# Nanobody recognition of a bacterial 4,5-dioxygenase

Target, a bacterial 4,5-dioxygenase: MTVVFHNIAVIRGYRAHVCFDPSTRATALAVRQALTGCFAVQVGVFHDGPGGPHSSGSFQLGFTPGQFDHVVPWLMLNRQGLDVLVHPLTGDEAGDHVHRAMWLGTPQPLDIDFLRSLPAAAAARSESQPALLTQDSCND

Starting nanobody, numbered sequentially along the chain: QVQLVESGGGLVQPGRSLRLSCAASGYPFDFSDNAWYRQAPGKQRELVASIFAFFEDEYADSVKGRFTISRDNGKNTVYLQMNSLKPEDTAVYYCNVRYFNYWGQGTQVTVSS

All structures and binding effects described here were computed, and none was measured.

## Round 1: E56L and F100L

Leucine replaced both Glu56 in the binder's CDR2 and Phe100 in its CDR3. The starting design, which served as the current lead, could not be placed reliably on the target, so neither residue had known partners. Predicted binding went down with the pair of edits. The variant also lacked a dependable pose, leaving the decline unexplained, and both edits were dropped.

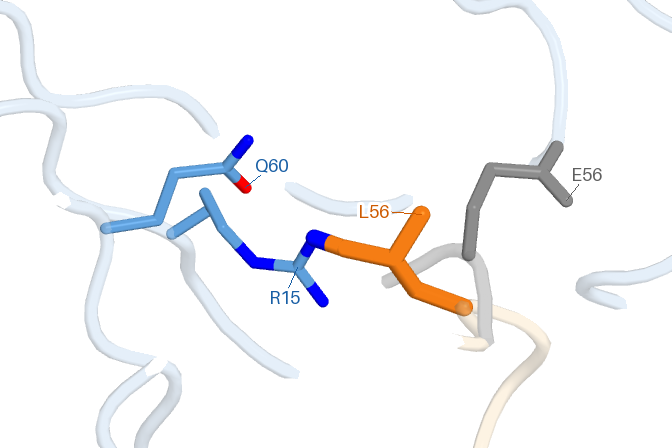
E56L near target Arg15 and Gln60, with the old binder laid onto the new pose, the old side chain in gray, the new one in orange and target residues in blue. Only one of the repeated predictions is pictured each time, with dashes for its possible hydrogen bonds; a bond that most other predictions lack is treated as absent in the text.

## Round 2: F52T

The binder's Phe52, in CDR2 and likewise without assignable contacts, became a small, polar threonine. This variant was probably a looser binder than the current lead, according to the prediction. Its placement remained uncertain, so no particular interaction could account for the result. Phe52 stayed.

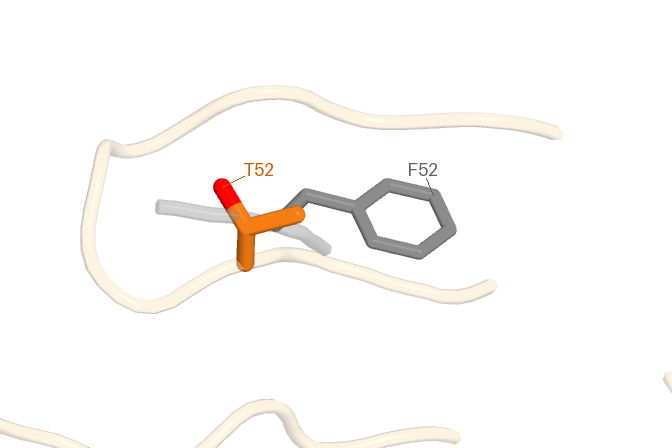
F52T, with the old binder laid onto the new pose and no target residue close enough to be drawn.

## Round 3: E56D and E58V

Two glutamates in the binder's CDR2, neither with established partners, were changed: Glu56 to the shorter aspartate and Glu58 to the nonpolar valine. The predicted outcome was a gain in binding, and the variant became the current lead.

A credible pose now emerged, in which Asp56 formed a salt bridge with target Arg125 and Val58 rested against target Ala122. A carboxylate complements arginine, while valine suits an alanine's methyl group better than a charged side chain does. Either match could have helped, but the edits were not tested separately.

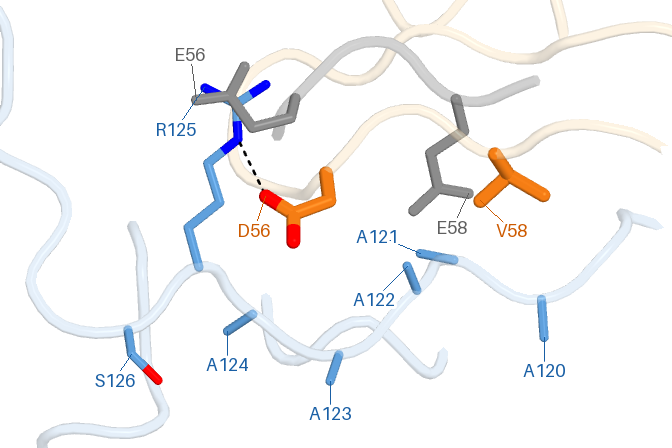
E56D and E58V beside the target segment from Ala120 to Ser126, including Ala122 and Arg125.

## Round 4: Y99K

Lysine replaced Tyr99 in the binder's CDR3. The tyrosine had lain among target His17, Pro53, His54, His97 and Leu115, hydrogen-bonding to His54 and His97. Set against the current lead, the variant was far inferior in predicted binding and could no longer be positioned with confidence. A flexible, positively charged chain was probably a poor substitute for a flat ring offering both broad contact and a hydroxyl. Tyr99 was retained.

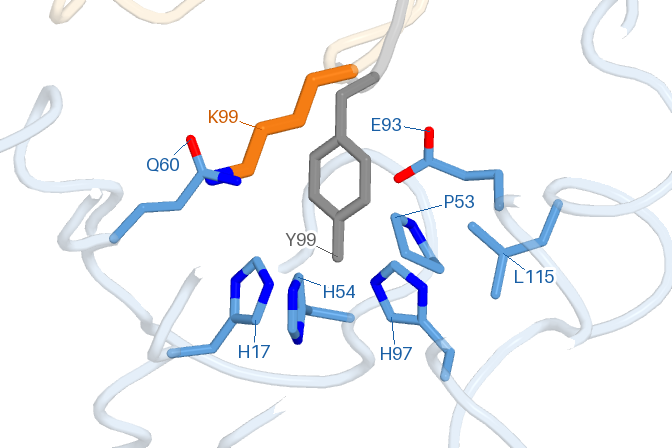
Y99K, with the variant laid onto the earlier design's pose, near target residues including His17, Pro53, His54 and His97.

## Round 5: N101L

The binder's Asn101, in CDR3, touched target Phe114 and was exchanged for leucine. Computed binding fell relative to the current lead. Leu101 still touched Phe114, so the contacts did not explain the loss. A more hydrophobic side chain beside an aromatic ring was no guarantee of improvement, and Asn101 was kept.

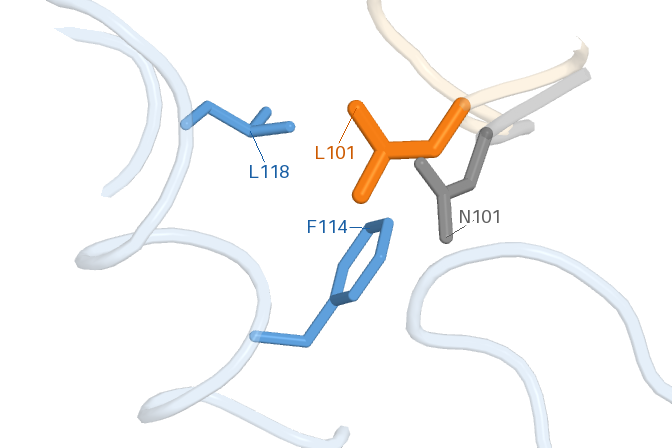
N101L with target Phe114 and Leu118.

## Round 6: F54Y and Y99I

The binder's Phe54, which met target Arg12, Gly13 and Leu89 from CDR2, became tyrosine. At the same time, isoleucine replaced its Tyr99, the hydrogen-bonding partner of target His54 and His97. The prediction flagged this variant as probably much looser than the current lead.

No reliable pose remained, and both edits were discarded. Isoleucine has neither ring nor hydroxyl, which made it a plausible cause in light of round 4, but the added hydroxyl at position 54 could not be judged on its own.

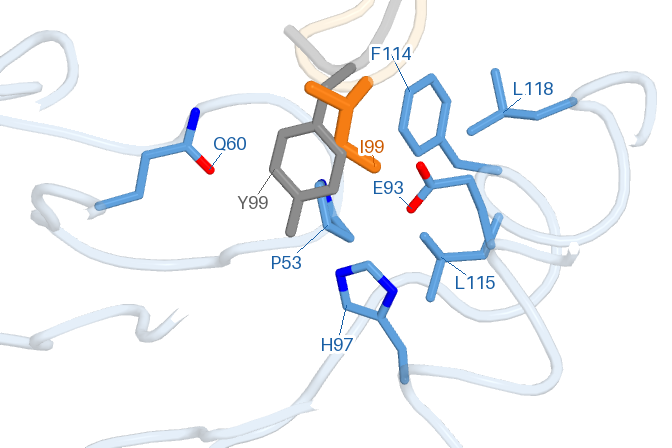
Y99I amid target residues including Pro53, Glu93, His97 and Leu115.

## Round 7: Y99N

The binder's Tyr99, nestled against the target's histidines, Pro53 and Leu115, was changed to asparagine. The computed outcome was a large loss of binding, again without a trustworthy pose. Asparagine can form hydrogen bonds, but it is much shorter and has little nonpolar surface. With charged, aliphatic and small polar replacements all faring badly, the site appeared to need tyrosine's combination of reach, ring and hydroxyl. The current lead stood.

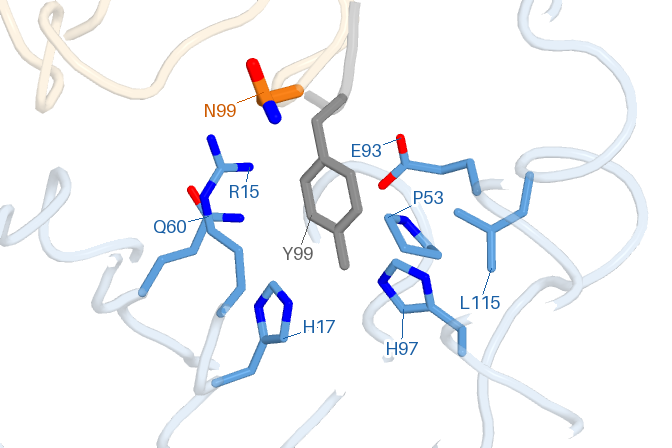
Y99N, with the variant laid onto the earlier design's pose, near target residues including His17, Pro53, His97 and Leu115.

## Round 8: F100Y

A hydroxyl was added to the binder's Phe100, whose ring lay against target His47, Gly51 and Gln60. Compared with the current lead, the tyrosine variant was superior in modelled binding and took its place.

Tyr100 kept those neighbors, reached target His54 and formed a hydrogen bond with target Ser58. The benefit probably came from supplying a polar partner for the serine without disturbing the ring's fit. The gain came even though the bridge between binder Asp56 and target Arg125 disappeared.

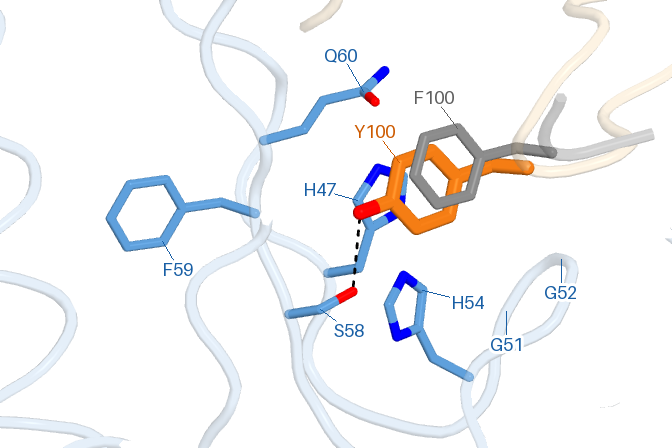
F100Y with target residues including His47, Gly51, His54, Ser58 and Gln60.

## Round 9: A53V

Valine replaced Ala53 in the binder's CDR2, a residue that only grazed target Arg15 and Gln42. Predicted binding declined, and the edit was not carried forward.

Val53 found no consistent partner. Binder Pro28 picked up target Gly44, but binder Asp33 lost its salt bridge to target Arg15, while the binder's Phe54 and Tyr99 lost touch with target Gly13 and Leu115, respectively. These scattered changes suggested that the branched side chain had shifted how the loops sat.

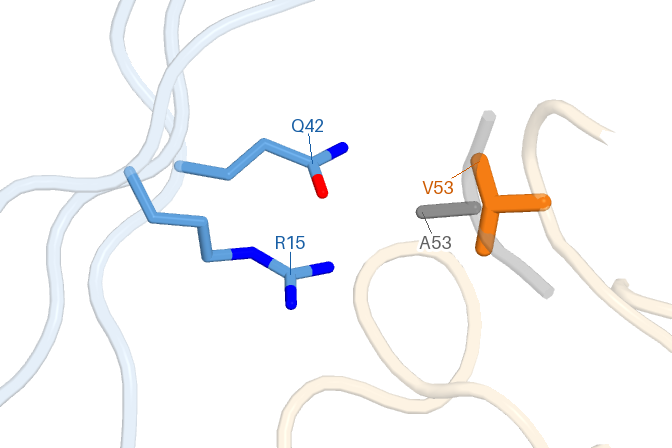
A53V beside target Arg15 and Gln42.

## Round 10: Y100Q

Glutamine took the place of the binder's Tyr100, which had contacted target His47, Gly51, His54 and Gln60 and hydrogen-bonded to Ser58. The variant was modelled as probably far looser than the current lead, and its position on the target became uncertain. Since phenylalanine had supported a pose without any hydroxyl, the ring seemed to matter more than hydrogen-bonding ability alone. Tyr100 remained.

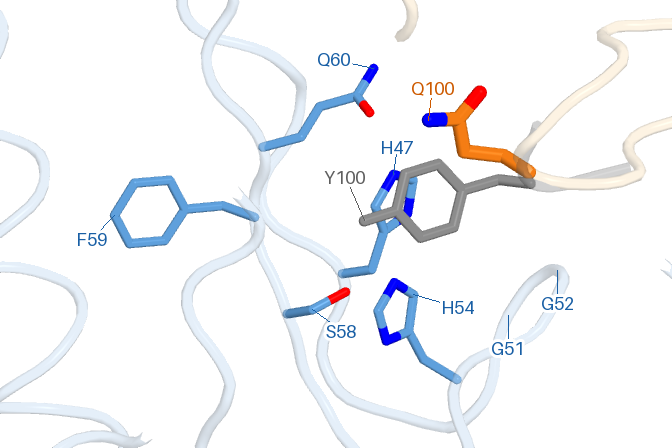
Y100Q with target residues including His47, Gly51, Ser58 and Gln60.

## Round 11: Y100A and Y102E

Both edits fell in the binder's CDR3. Alanine replaced Tyr100, the partner of target Ser58 and its neighbors, and glutamate replaced Tyr102, which lay against target His47 and hydrogen-bonded to it. The result was a steep predicted loss of binding.

No convincing pose was found, and neither edit was kept. Removing both rings probably stripped much of the cover from His47. Round 10 had shown that changing Tyr100 could do comparable damage alone, so the importance of Tyr102 stayed unresolved.

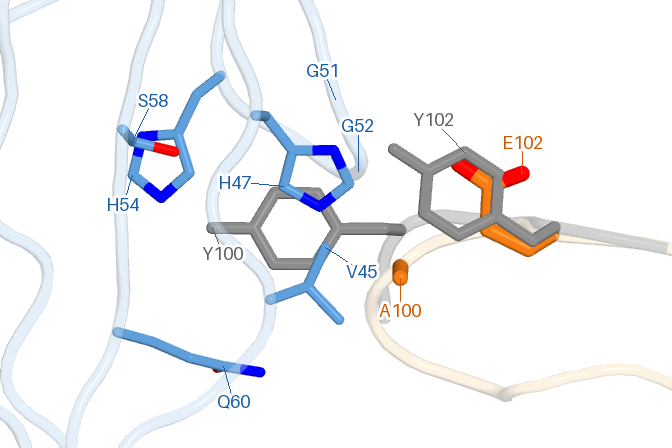
Y100A and Y102E near target residues including Val45, His47, Ser58 and Gln60.

## Round 12: F55L

The binder's Phe55, in CDR2, spread across target Arg12, Leu89, Thr90, Gly91, Ala121 and Ala124. It was replaced with leucine. The variant's predicted binding proved superior to that of the current lead, and F55L was carried forward.

Leu55 retained only Thr90, Gly91 and Ala124, but its neighbors gained. Binder Asp56 formed salt bridges with target Arg12 and Arg125, and binder Val58 reached target Ala121. The smaller side chain may have given the loop room to settle, trading some of its own contact for better charge pairing next door.

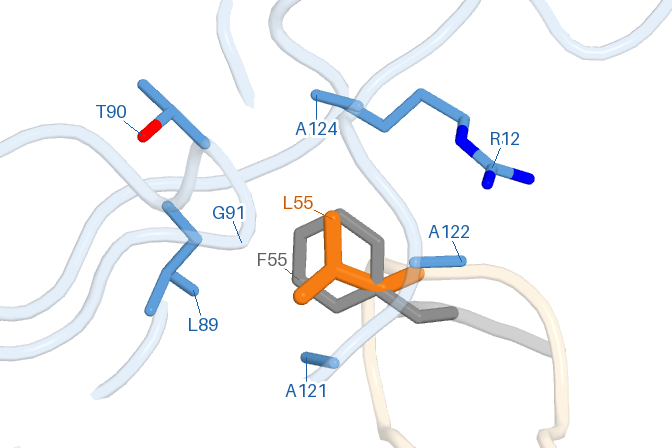
F55L with target residues including Arg12, Thr90, Gly91, Ala121 and Ala124.

## Round 13: A53V

Valine was tried at binder position 53 in the new background, where the alanine just brushed target Arg15. Computed binding went down against the current lead, so Ala53 stayed.

Val53 again held no lasting contact. Binder Val2 gained target Val45 and binder Pro28 gained target Val43 and Gly44, while binder Phe54 lost target Gly62. As in round 9, the extra bulk appeared to redistribute contacts without improving the fit.

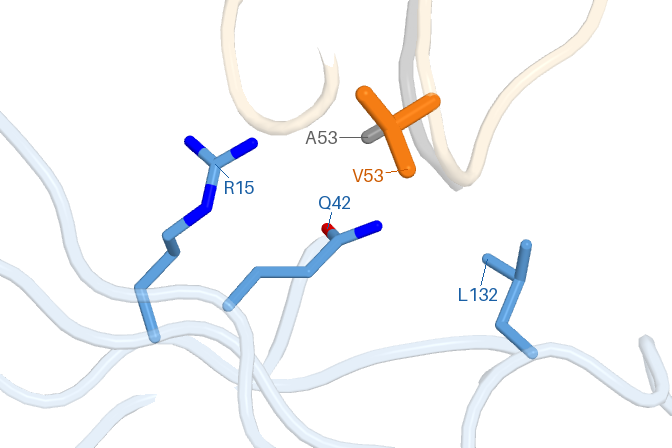
A53V with target Arg15, Gln42 and Leu132.

## Round 14: D30S

Serine replaced Asp30 in the binder's CDR1, which touched target Gln42 and shared a hydrogen bond with it. In predicted binding, the variant was probably indistinguishable from the current lead, which was retained. Ser30 made only glancing contact with Gln42, and binder Pro28 gained target Val45. Either the hydrogen bond contributed little or the new contact offset its loss.

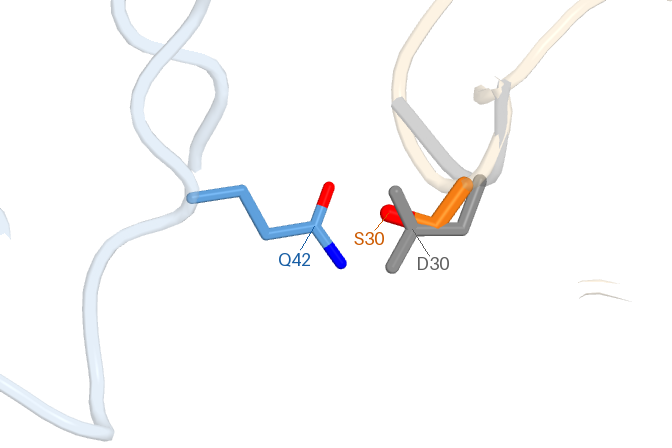
D30S beside target Gln42.

## Round 15: Y100L

The binder's Tyr100, now resting on target His47, Gly51 and Gln60 and still hydrogen-bonded to Ser58, became leucine. The modelled outcome was a large loss of binding, with no dependable pose, and the edit was set aside. Leucine preserved nonpolar bulk but lacked a flat face and a hydroxyl. Together with the glutamine result, this suggested that aromatic shape mattered here, perhaps because a ring can lie close against histidine and glycine.

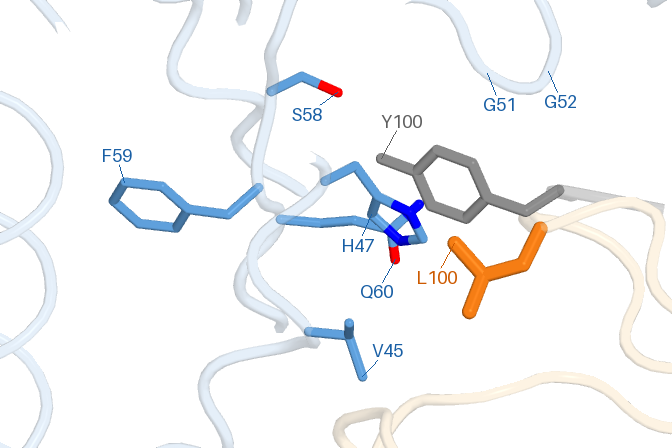
Y100L, with the variant laid onto the earlier design's pose, near target residues including His47, Gly51, Ser58 and Gln60.

## Round 16: D30S and A53V

Serine replaced binder Asp30, the hydrogen-bonding partner of target Gln42, and valine replaced binder Ala53, at the fringe of target Arg15. Set against the current lead, the combination was inferior in predicted binding and was not adopted.

This time Ser30 did hydrogen-bond to Gln42, Val53 skimmed Arg15, and binder Pro28 gained target Gly44 and Val45. These contacts offered no clear reason for the decline, but the single edits of rounds 13 and 14 pointed to the valine.

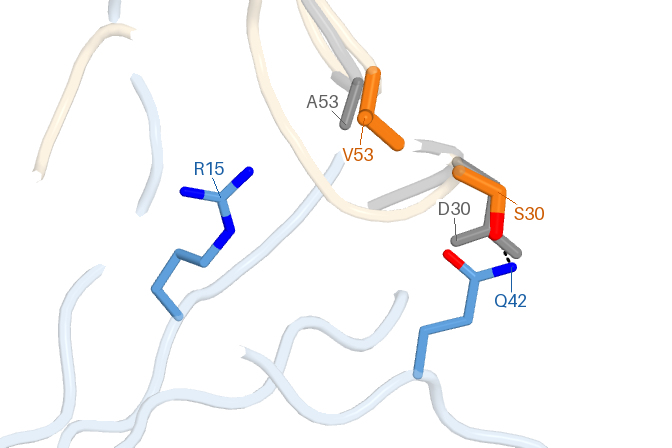
D30S and A53V with target Arg15 and Gln42.

## Round 17: N34M and A53V

Methionine replaced Asn34 in the binder's CDR1, which had no persistent contact with the target, and valine replaced binder Ala53, lightly touching target Arg15. Predicted binding was lower than for the current lead, and both edits were dropped. Met34 did not engage the target, and Val53 only brushed target Gln42. The result matched the other variants carrying A53V, leaving methionine's own effect unknown.

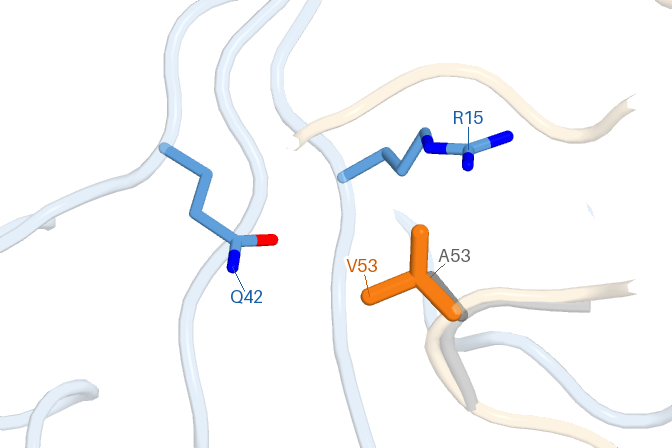
A53V near target Arg15 and Gln42.

## Round 18: F31T

Threonine replaced Phe31 in the binder's CDR1. The phenylalanine had contacted target Arg15, Gln42, Gly44, Gln60, Leu61 and Gly62, with a backbone hydrogen bond to Arg15. The prediction marked the variant as probably much looser than the current lead, and it could not be placed reliably.

Glycines leave open surface that a broad ring can cover, and threonine was probably too small to do so. Losing the ring may also have unseated the backbone hydrogen bond. Phe31 was kept.

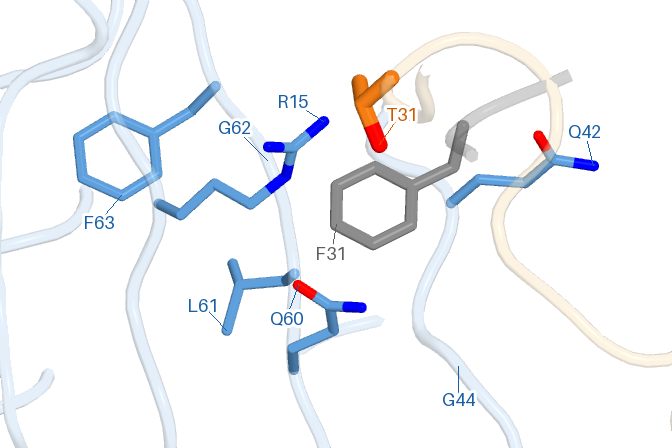
F31T with target residues including Arg15, Gln42, Gly44, Gln60 and Gly62.

## The resulting design

The best design overall came from round 12 and carried F55L, E56D, E58V and F100Y. Its predicted binding was far better than that of the starting nanobody, although its interface was modelled with only moderate confidence.

Final sequence: QVQLVESGGGLVQPGRSLRLSCAASGYPFDFSDNAWYRQAPGKQRELVASIFAFLDDVYADSVKGRFTISRDNGKNTVYLQMNSLKPEDTAVYYCNVRYYNYWGQGTQVTVSS

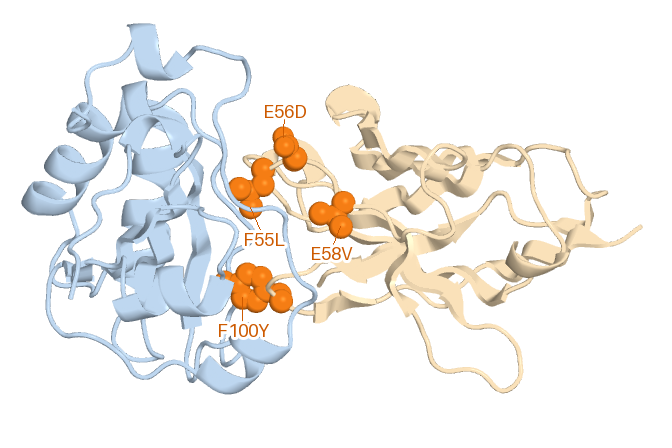
The whole final complex, with the target in pale blue, the binder in pale orange and side chains that differ from the start as orange spheres.

## What the target wants from a binder

Above all, the predictions favored aromatic residues at binder positions 31, 99 and 100. Phe31 covered the surface around target Arg15, Gly44 and Gly62. Tyr99 combined ring contact with hydrogen bonds to target His54 and His97. Tyr100 lay against target His47, Gly51 and Gln60, where a hydroxyl reaching Ser58 improved on phenylalanine.

In CDR2, the predictions favored a small alanine at 53, leucine over phenylalanine at 55, and the pairing of Asp56 with Val58. This arrangement presented a negative charge to target Arg12 and Arg125 and nonpolar surface to target Ala121, Ala122 and Ala124.

Other modelled contacts were not tested in isolation. These included salt bridges from binder Asp33 to target Arg15 and from binder Arg98 to target Glu93, along with the ring contacts of binder Phe54 and Tyr102. Binder position 30 tolerated either aspartate or serine.

The predictions argued most strongly against non-aromatic replacements at binder positions 31, 99 and 100, and also against threonine at 52, valine at 53 and leucine at 101. They favored keeping the central rings in place and matching the size and charge of the surrounding side chains to the target.